How does a small helical protein hold on to a surface that mixes oily side chains with charged ones? Hydrocarbon gains from being hidden from water, while a charged group pays for being covered unless it finds a partner. That is the problem posed by this site on a bacterial EVE domain-containing protein, and the candidate is a 93-residue minibinder built on three helices.

Target sequence: MQVNHELPANAIEKMYTDASQRIWLVKFAPFRTSWNDIVRRGTFTLRGVRNPQARNNLASMKIDDLVLYYHSQQELAVVGIMKVTKEAYPDPTSSDTQWLTCDFRPILTLPRPVTLAEIKETPELANLPLVKQPRLAVMFMSLAEATNS

Starting binder: SKEARRFFREFRREAVAVLRELRRDLEALSPGESEEARERKLKNAEKKLREVYIAFEERARRLGLSDRDKERLKEARSNMFFLARLLPAAIPN

Predicted structure:
């Protein structure tokens, strides 16, 4: 049911052909919210971020940025791609307004997840932020050299 | 520097050409082709990306690019290899 006029491969192609396309990766435990839950609901709000670097990354996201969804804790794999639909606002699970969240919608389910194990087995992938910053839950992926000053 | 920006633009152009070829190859496979056939197309693209990286690593040394720029090339390689792995996932078998 996710088939429409916009082909999923076009989203991936934009990641490497559009130098301005910003790409992020978000880690989240599937027992809290799985990718299937996000697809079923049609939306996702990333709540509970309490790390300042991750918070700053959320603050930098813009509408239509692409976001890789990574199942942490279990399955340890990139499983889908979503798009930012609402820029950062205070996380409603915190009374402290410094903690932020964004809203997202799913755009592509990967029929075959890209696992952390296969990433770690591939020497050419050693410089991915996912490998170099294992404790960070929200990270910028410098795919296709999209950088923002 | 302008030299570093041109260097990375050229690397990107060559790597993108490999990824575009991979997409075409995957789309040209007959419906129901085995995962082994798709894996062979991915492995071929990875070989070409490796060749592109090796050529640009040599060029970076000849141009005297900074250690920071050489590290950026490794990051760019990782990004392109990762994108190559996403393409089969996005193209229905």

All structures and binding effects here are model predictions, and experiments could tell a different story. Each mutant carries one replacement in the binder and is compared with the running best, which at first is the starting design.

Q: Should I expect R20→M to boost binding?

A: No, expect no change. On the binder's first helix, R20 forms a salt bridge with the target's E13. Methionine gives that up and only grazes the target's Y16. The bridge seems dispensable, perhaps because the binder's R23 also pairs with E13. R20 stays.

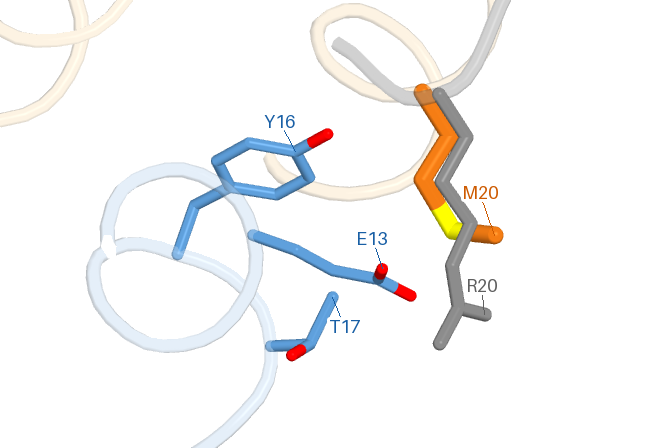
R20→M near the target's E13, Y16 and T17, with the old side chain gray, the new one orange and target residues blue. Only one of the repeated predictions is pictured each time, with dashes for its possible hydrogen bonds; the text counts only contacts that most of the models share.

Q: Is R50→K harmful or helpful?

A: Neither, according to the prediction. R50 reaches from the second helix to form a salt bridge with the target's E124. Lysine keeps the bridge and also rests against that glutamate, so either positive side chain appears to serve. The replacement is not kept.

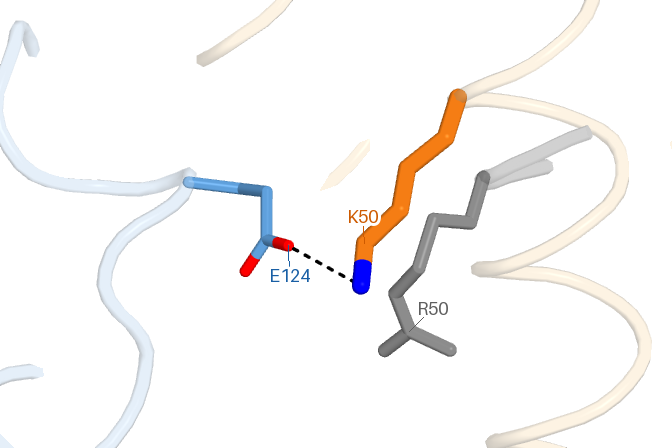
R50→K beside the target's E124.

Q: Is L86→F better, worse or equivalent for binding?

A: Equivalent, as modelled. L86, on the third helix, leans on the target's I12. Phenylalanine instead reaches the target's M15, L68, I81 and L110, but the binder's R23 and E71 lose hydrogen bonds to the target's N10 and N127. The gains and losses may cancel, and leucine remains.

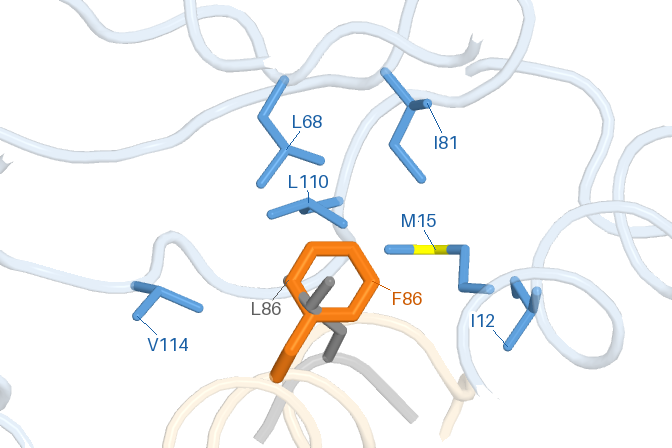
L86→F among the target's I12, M15, L68, I81, L110 and V114.

Q: Could you check whether R20→L gives the target a stronger partner than the running best?

A: No, the prediction is an equivalent one. Leucine trades the salt bridge to the target's E13 for nonpolar contact with its Y16. As with methionine, removing the charge has little net effect, which suggests a tolerant position. R20 is retained.

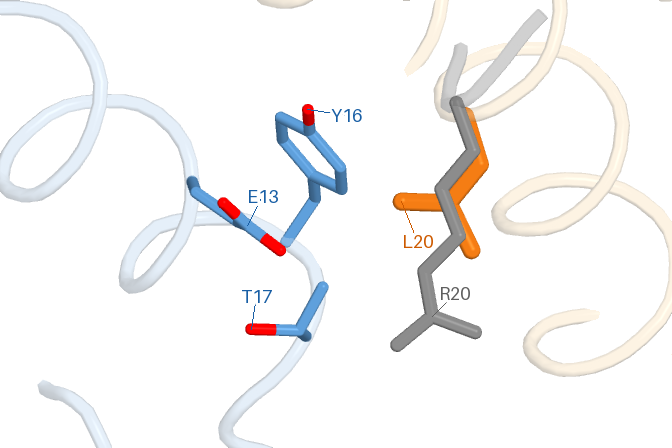
R20→L with the target's E13, Y16 and T17.

Q: Is R23→Y an upgrade over the running best for binding?

A: No, it's a predicted sideways move. R23, on the first helix, touches the target's A9, hydrogen bonds to N10 and pairs with E13. Tyrosine swaps all this for contact with the target's I12, and the binder's R20 loses its own bridge to E13. Burying the ring may compensate, but the running best is unchanged.

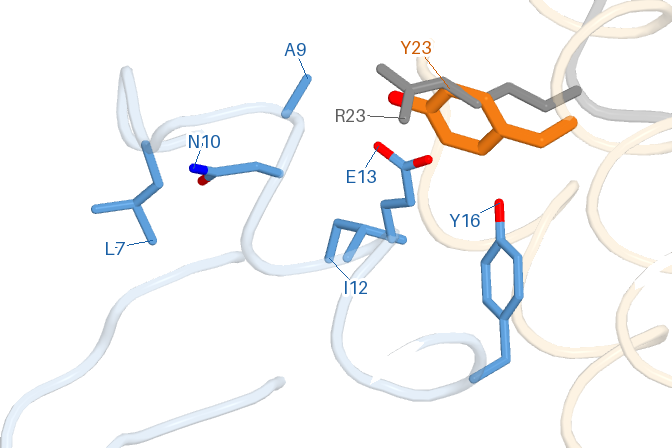
R23→Y near the target's A9, N10, I12, E13 and Y16.

Q: Should I expect N79→M to boost binding?

A: Yes, a boost is predicted. N79, on the third helix, hydrogen bonds to the backbone of the target's S142 and touches L143. Methionine gives up the bond and settles against the target's I23, M141 and L143. A flexible, oily side chain probably suits these neighbors better than an amide, which is costly to pull out of water. This mutant becomes the running best.

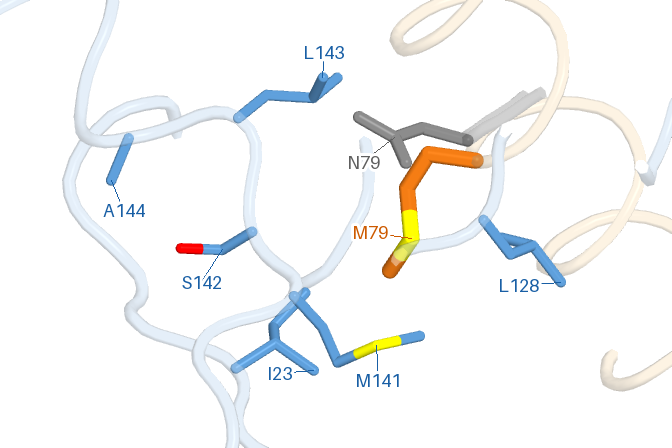
N79→M among the target's I23, L128, M141, S142 and L143.

Q: Is R85→K harmful or helpful?

A: Neither, the model suggests. R85, on the third helix, forms a salt bridge with the target's E118 and lies against L125. Lysine loses the bridge, but keeps the L125 contact and hydrogen bonds to the target's T122. A long, positive side chain seems to have more than one way to sit here. R85 stays.

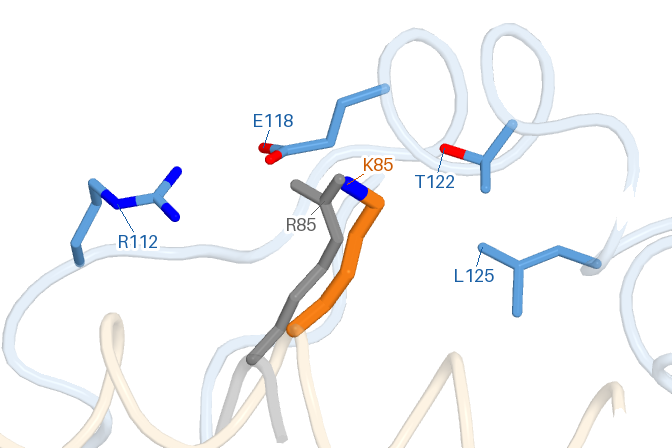
R85→K with the target's R112, E118, T122 and L125.

Q: Is V16→A better, worse or equivalent for binding?

A: Equivalent, by prediction. The binder's V16, on the first helix, touches the target's Y16 and T17. Alanine still reaches Y16, so the extra bulk of valine seems to add little. The replacement is set aside.

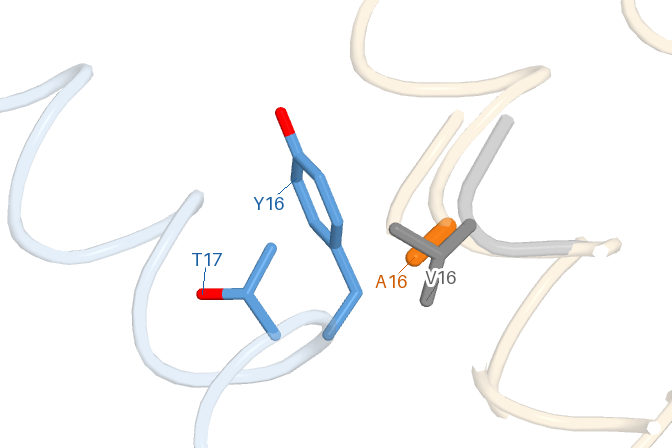
V16→A against the target's Y16 and T17.

Q: Could you check whether P92→Q gives the target a stronger partner than the running best?

A: Yes, a stronger partner is predicted. P92, in the binder's tail, has no lasting contact with the target, whereas glutamine rests on the target's P111. Elsewhere, the binder's R23 gains packing against the target's E13, and A90 leaves the target's P8. The benefit could come from the new contact or from freeing the backbone of proline's ring. The running best now carries N79→M + P92→Q.

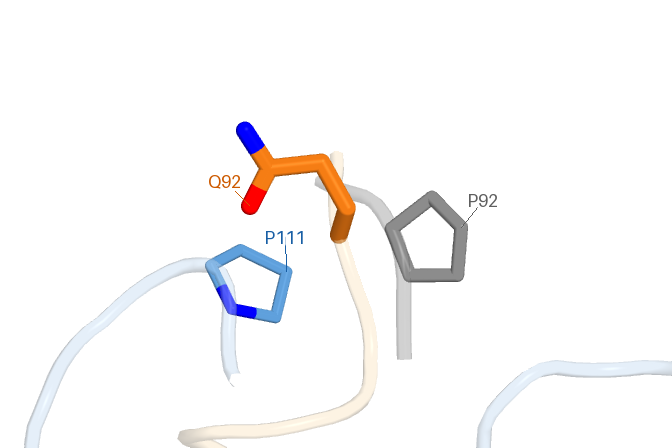
P92→Q beside the target's P111, with the old binder laid onto the new pose.

Q: Is R23→K an upgrade over the running best for binding?

A: No, it's a sideways move in the model. Lysine preserves the contact with the target's A9 and the salt bridge to E13, losing the hydrogen bond to N10. Tyrosine also did without that bond, so it appears optional. R23 remains.

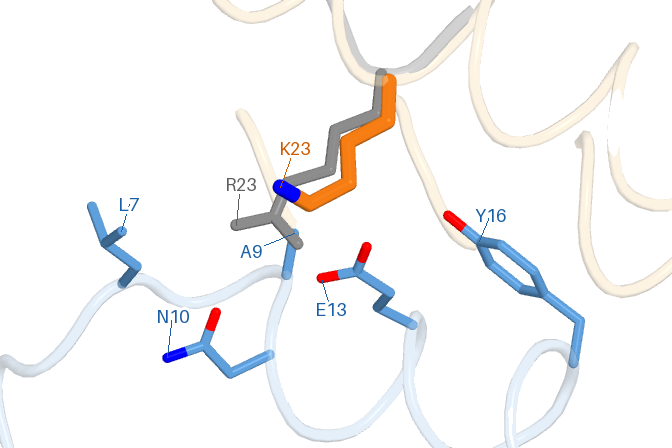
R23→K near the target's A9, N10 and E13.

Q: Should I expect R12→M to boost binding?

A: No, expect a decline. R12, on the first helix, hydrogen bonds to the backbone of the target's M15, Y16 and D18 and touches A19. Methionine offers only a contact with the target's L143. Arginine can donate hydrogen bonds to several backbone oxygens at once and methionine's side chain cannot, which likely explains the loss. R12 is kept.

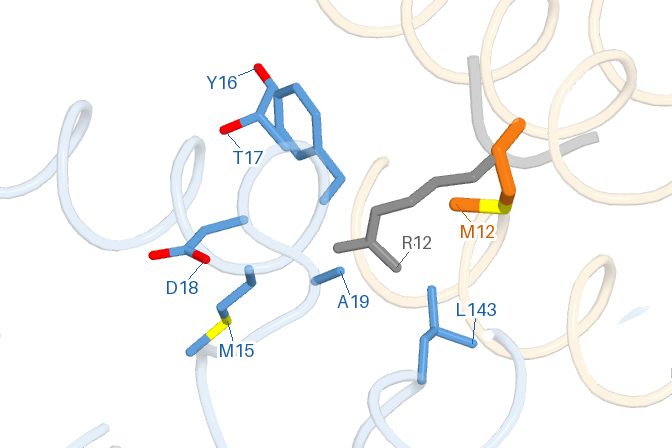
R12→M with the target's M15, Y16, T17, D18, A19 and L143.

Q: Is E27→V harmful or helpful?

A: Neither, going by the prediction. At this position on the first helix, neither glutamate nor valine makes steady contact with the target, so the interface has little reason to respond. E27 stays.

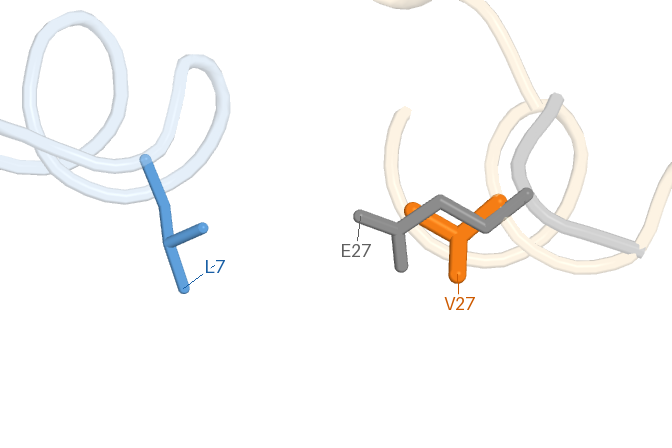
E27→V with the target's L7.

Q: Is Q92→V better, worse or equivalent for binding?

A: Equivalent, as computed. Valine rests on the target's P111, as glutamine does. The earlier gain in the tail therefore seems not to depend on the amide, though both the contact and the removal of proline remain possible causes. Q92 carries on.

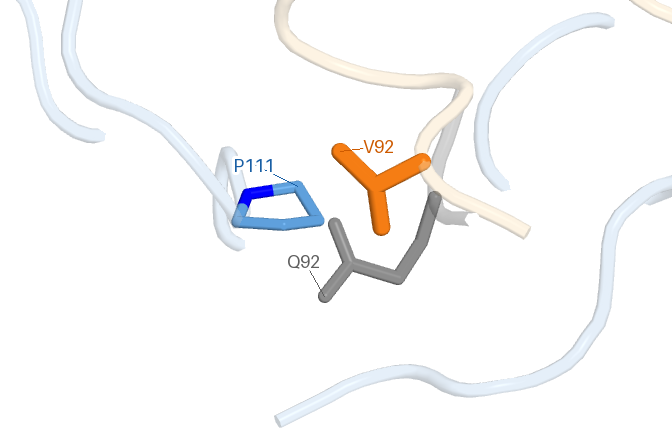
Q92→V beside the target's P111.

Q: Could you check whether L87→F gives the target a stronger partner than the running best?

A: No, a weaker one is predicted. At this third-helix position, both side chains lie against the target's I12 and Y16, so the local contacts don't explain the drop. Other contacts shift, with the binder's R23 losing its hydrogen bond to the target's N10 and R85 its packing against the target's E118. The larger ring may nudge the helices out of place. L87 is retained.

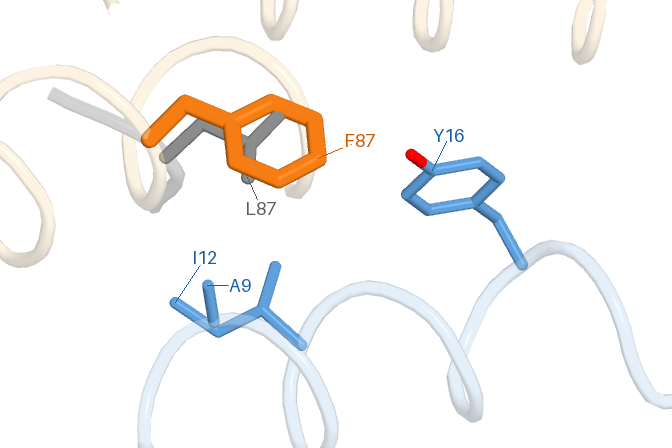
L87→F near the target's A9, I12 and Y16.

Q: Is R85→Q an upgrade over the running best for binding?

A: No, it's a predicted downgrade. In the running best, R85 pairs with the target's E118, hydrogen bonds to T122 and lies against V114, despite the like charge of the target's R112 nearby. Glutamine merely brushes the target's V114 and L125. Since lysine was tolerated without the salt bridge, what is missing is probably reach, positive charge or both. R85 stays.

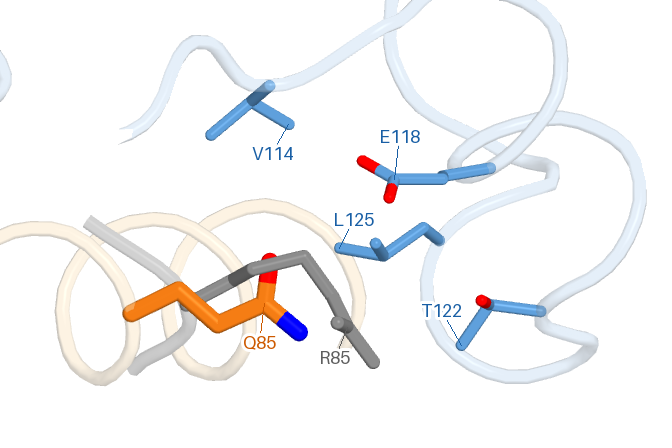
R85→Q with the target's V114, E118, T122 and L125.

Q: Should I expect L19→I to boost binding?

A: No, expect no change. On the first helix, isoleucine covers the target's Y16 as leucine does. Contacts along the third helix reshuffle with no net effect, and either isomer seems adequate. L19 remains.

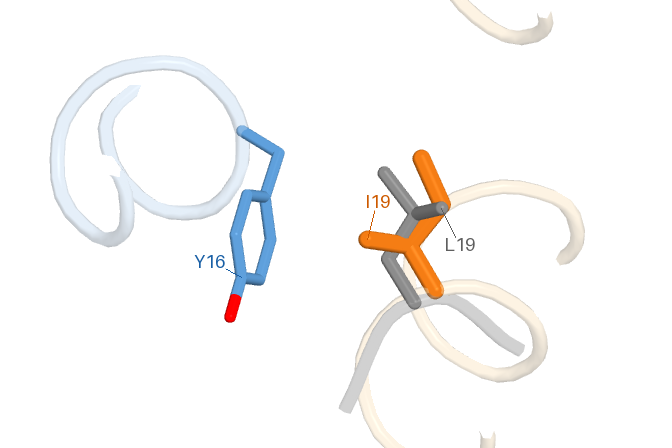
L19→I against the target's Y16.

The overall best is N79→M + P92→Q, with a confidently modelled interface and predicted binding far better than the starting design's.

Final binder: SKEARRFFREFRREAVAVLRELRRDLEALSPGESEEARERKLKNAEKKLREVYIAFEERARRLGLSDRDKERLKEARSMMFFLARLLPAAIQN

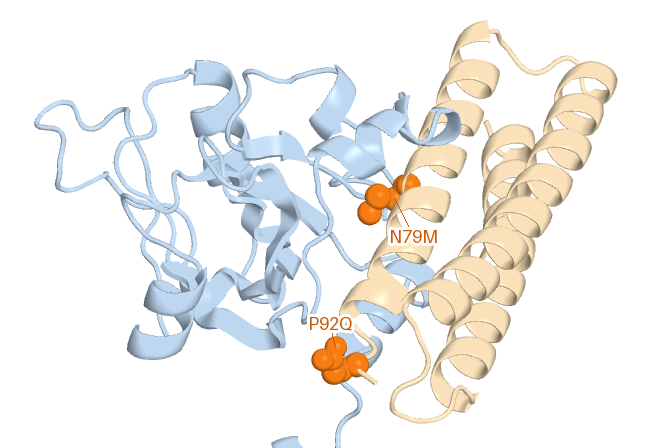
The final complex, with the target pale blue, the binder pale orange and the side chains that differ from the start as orange spheres.

What does this target want? The predictions favor a nonpolar core supplied by the binder's third helix. M79 meets the target's I23, M141 and L143, while L83, L86 and L87 cover the patch formed by its I12, M15 and Y16. The binder's F81 lies on the target's L125, and F82 sits among its L68, V78, I119, L128 and M141, although neither phenylalanine was varied.

Around that core, the predictions favor arginine at binder position 12 to bond with the target's backbone, arginine or lysine at 85 near the target's E118 and T122, and glutamine or valine at 92 against its P111. Either positive residue serves at 50, and positions 16, 19, 20, 23 and 27 tolerate the replacements tried.

The choices they disfavor are asparagine at 79, proline at 92, methionine at 12, glutamine at 85 and phenylalanine at 87. Extra bulk needs judging position by position, since the ring that is tolerated at 86 is predicted to weaken binding just one residue along.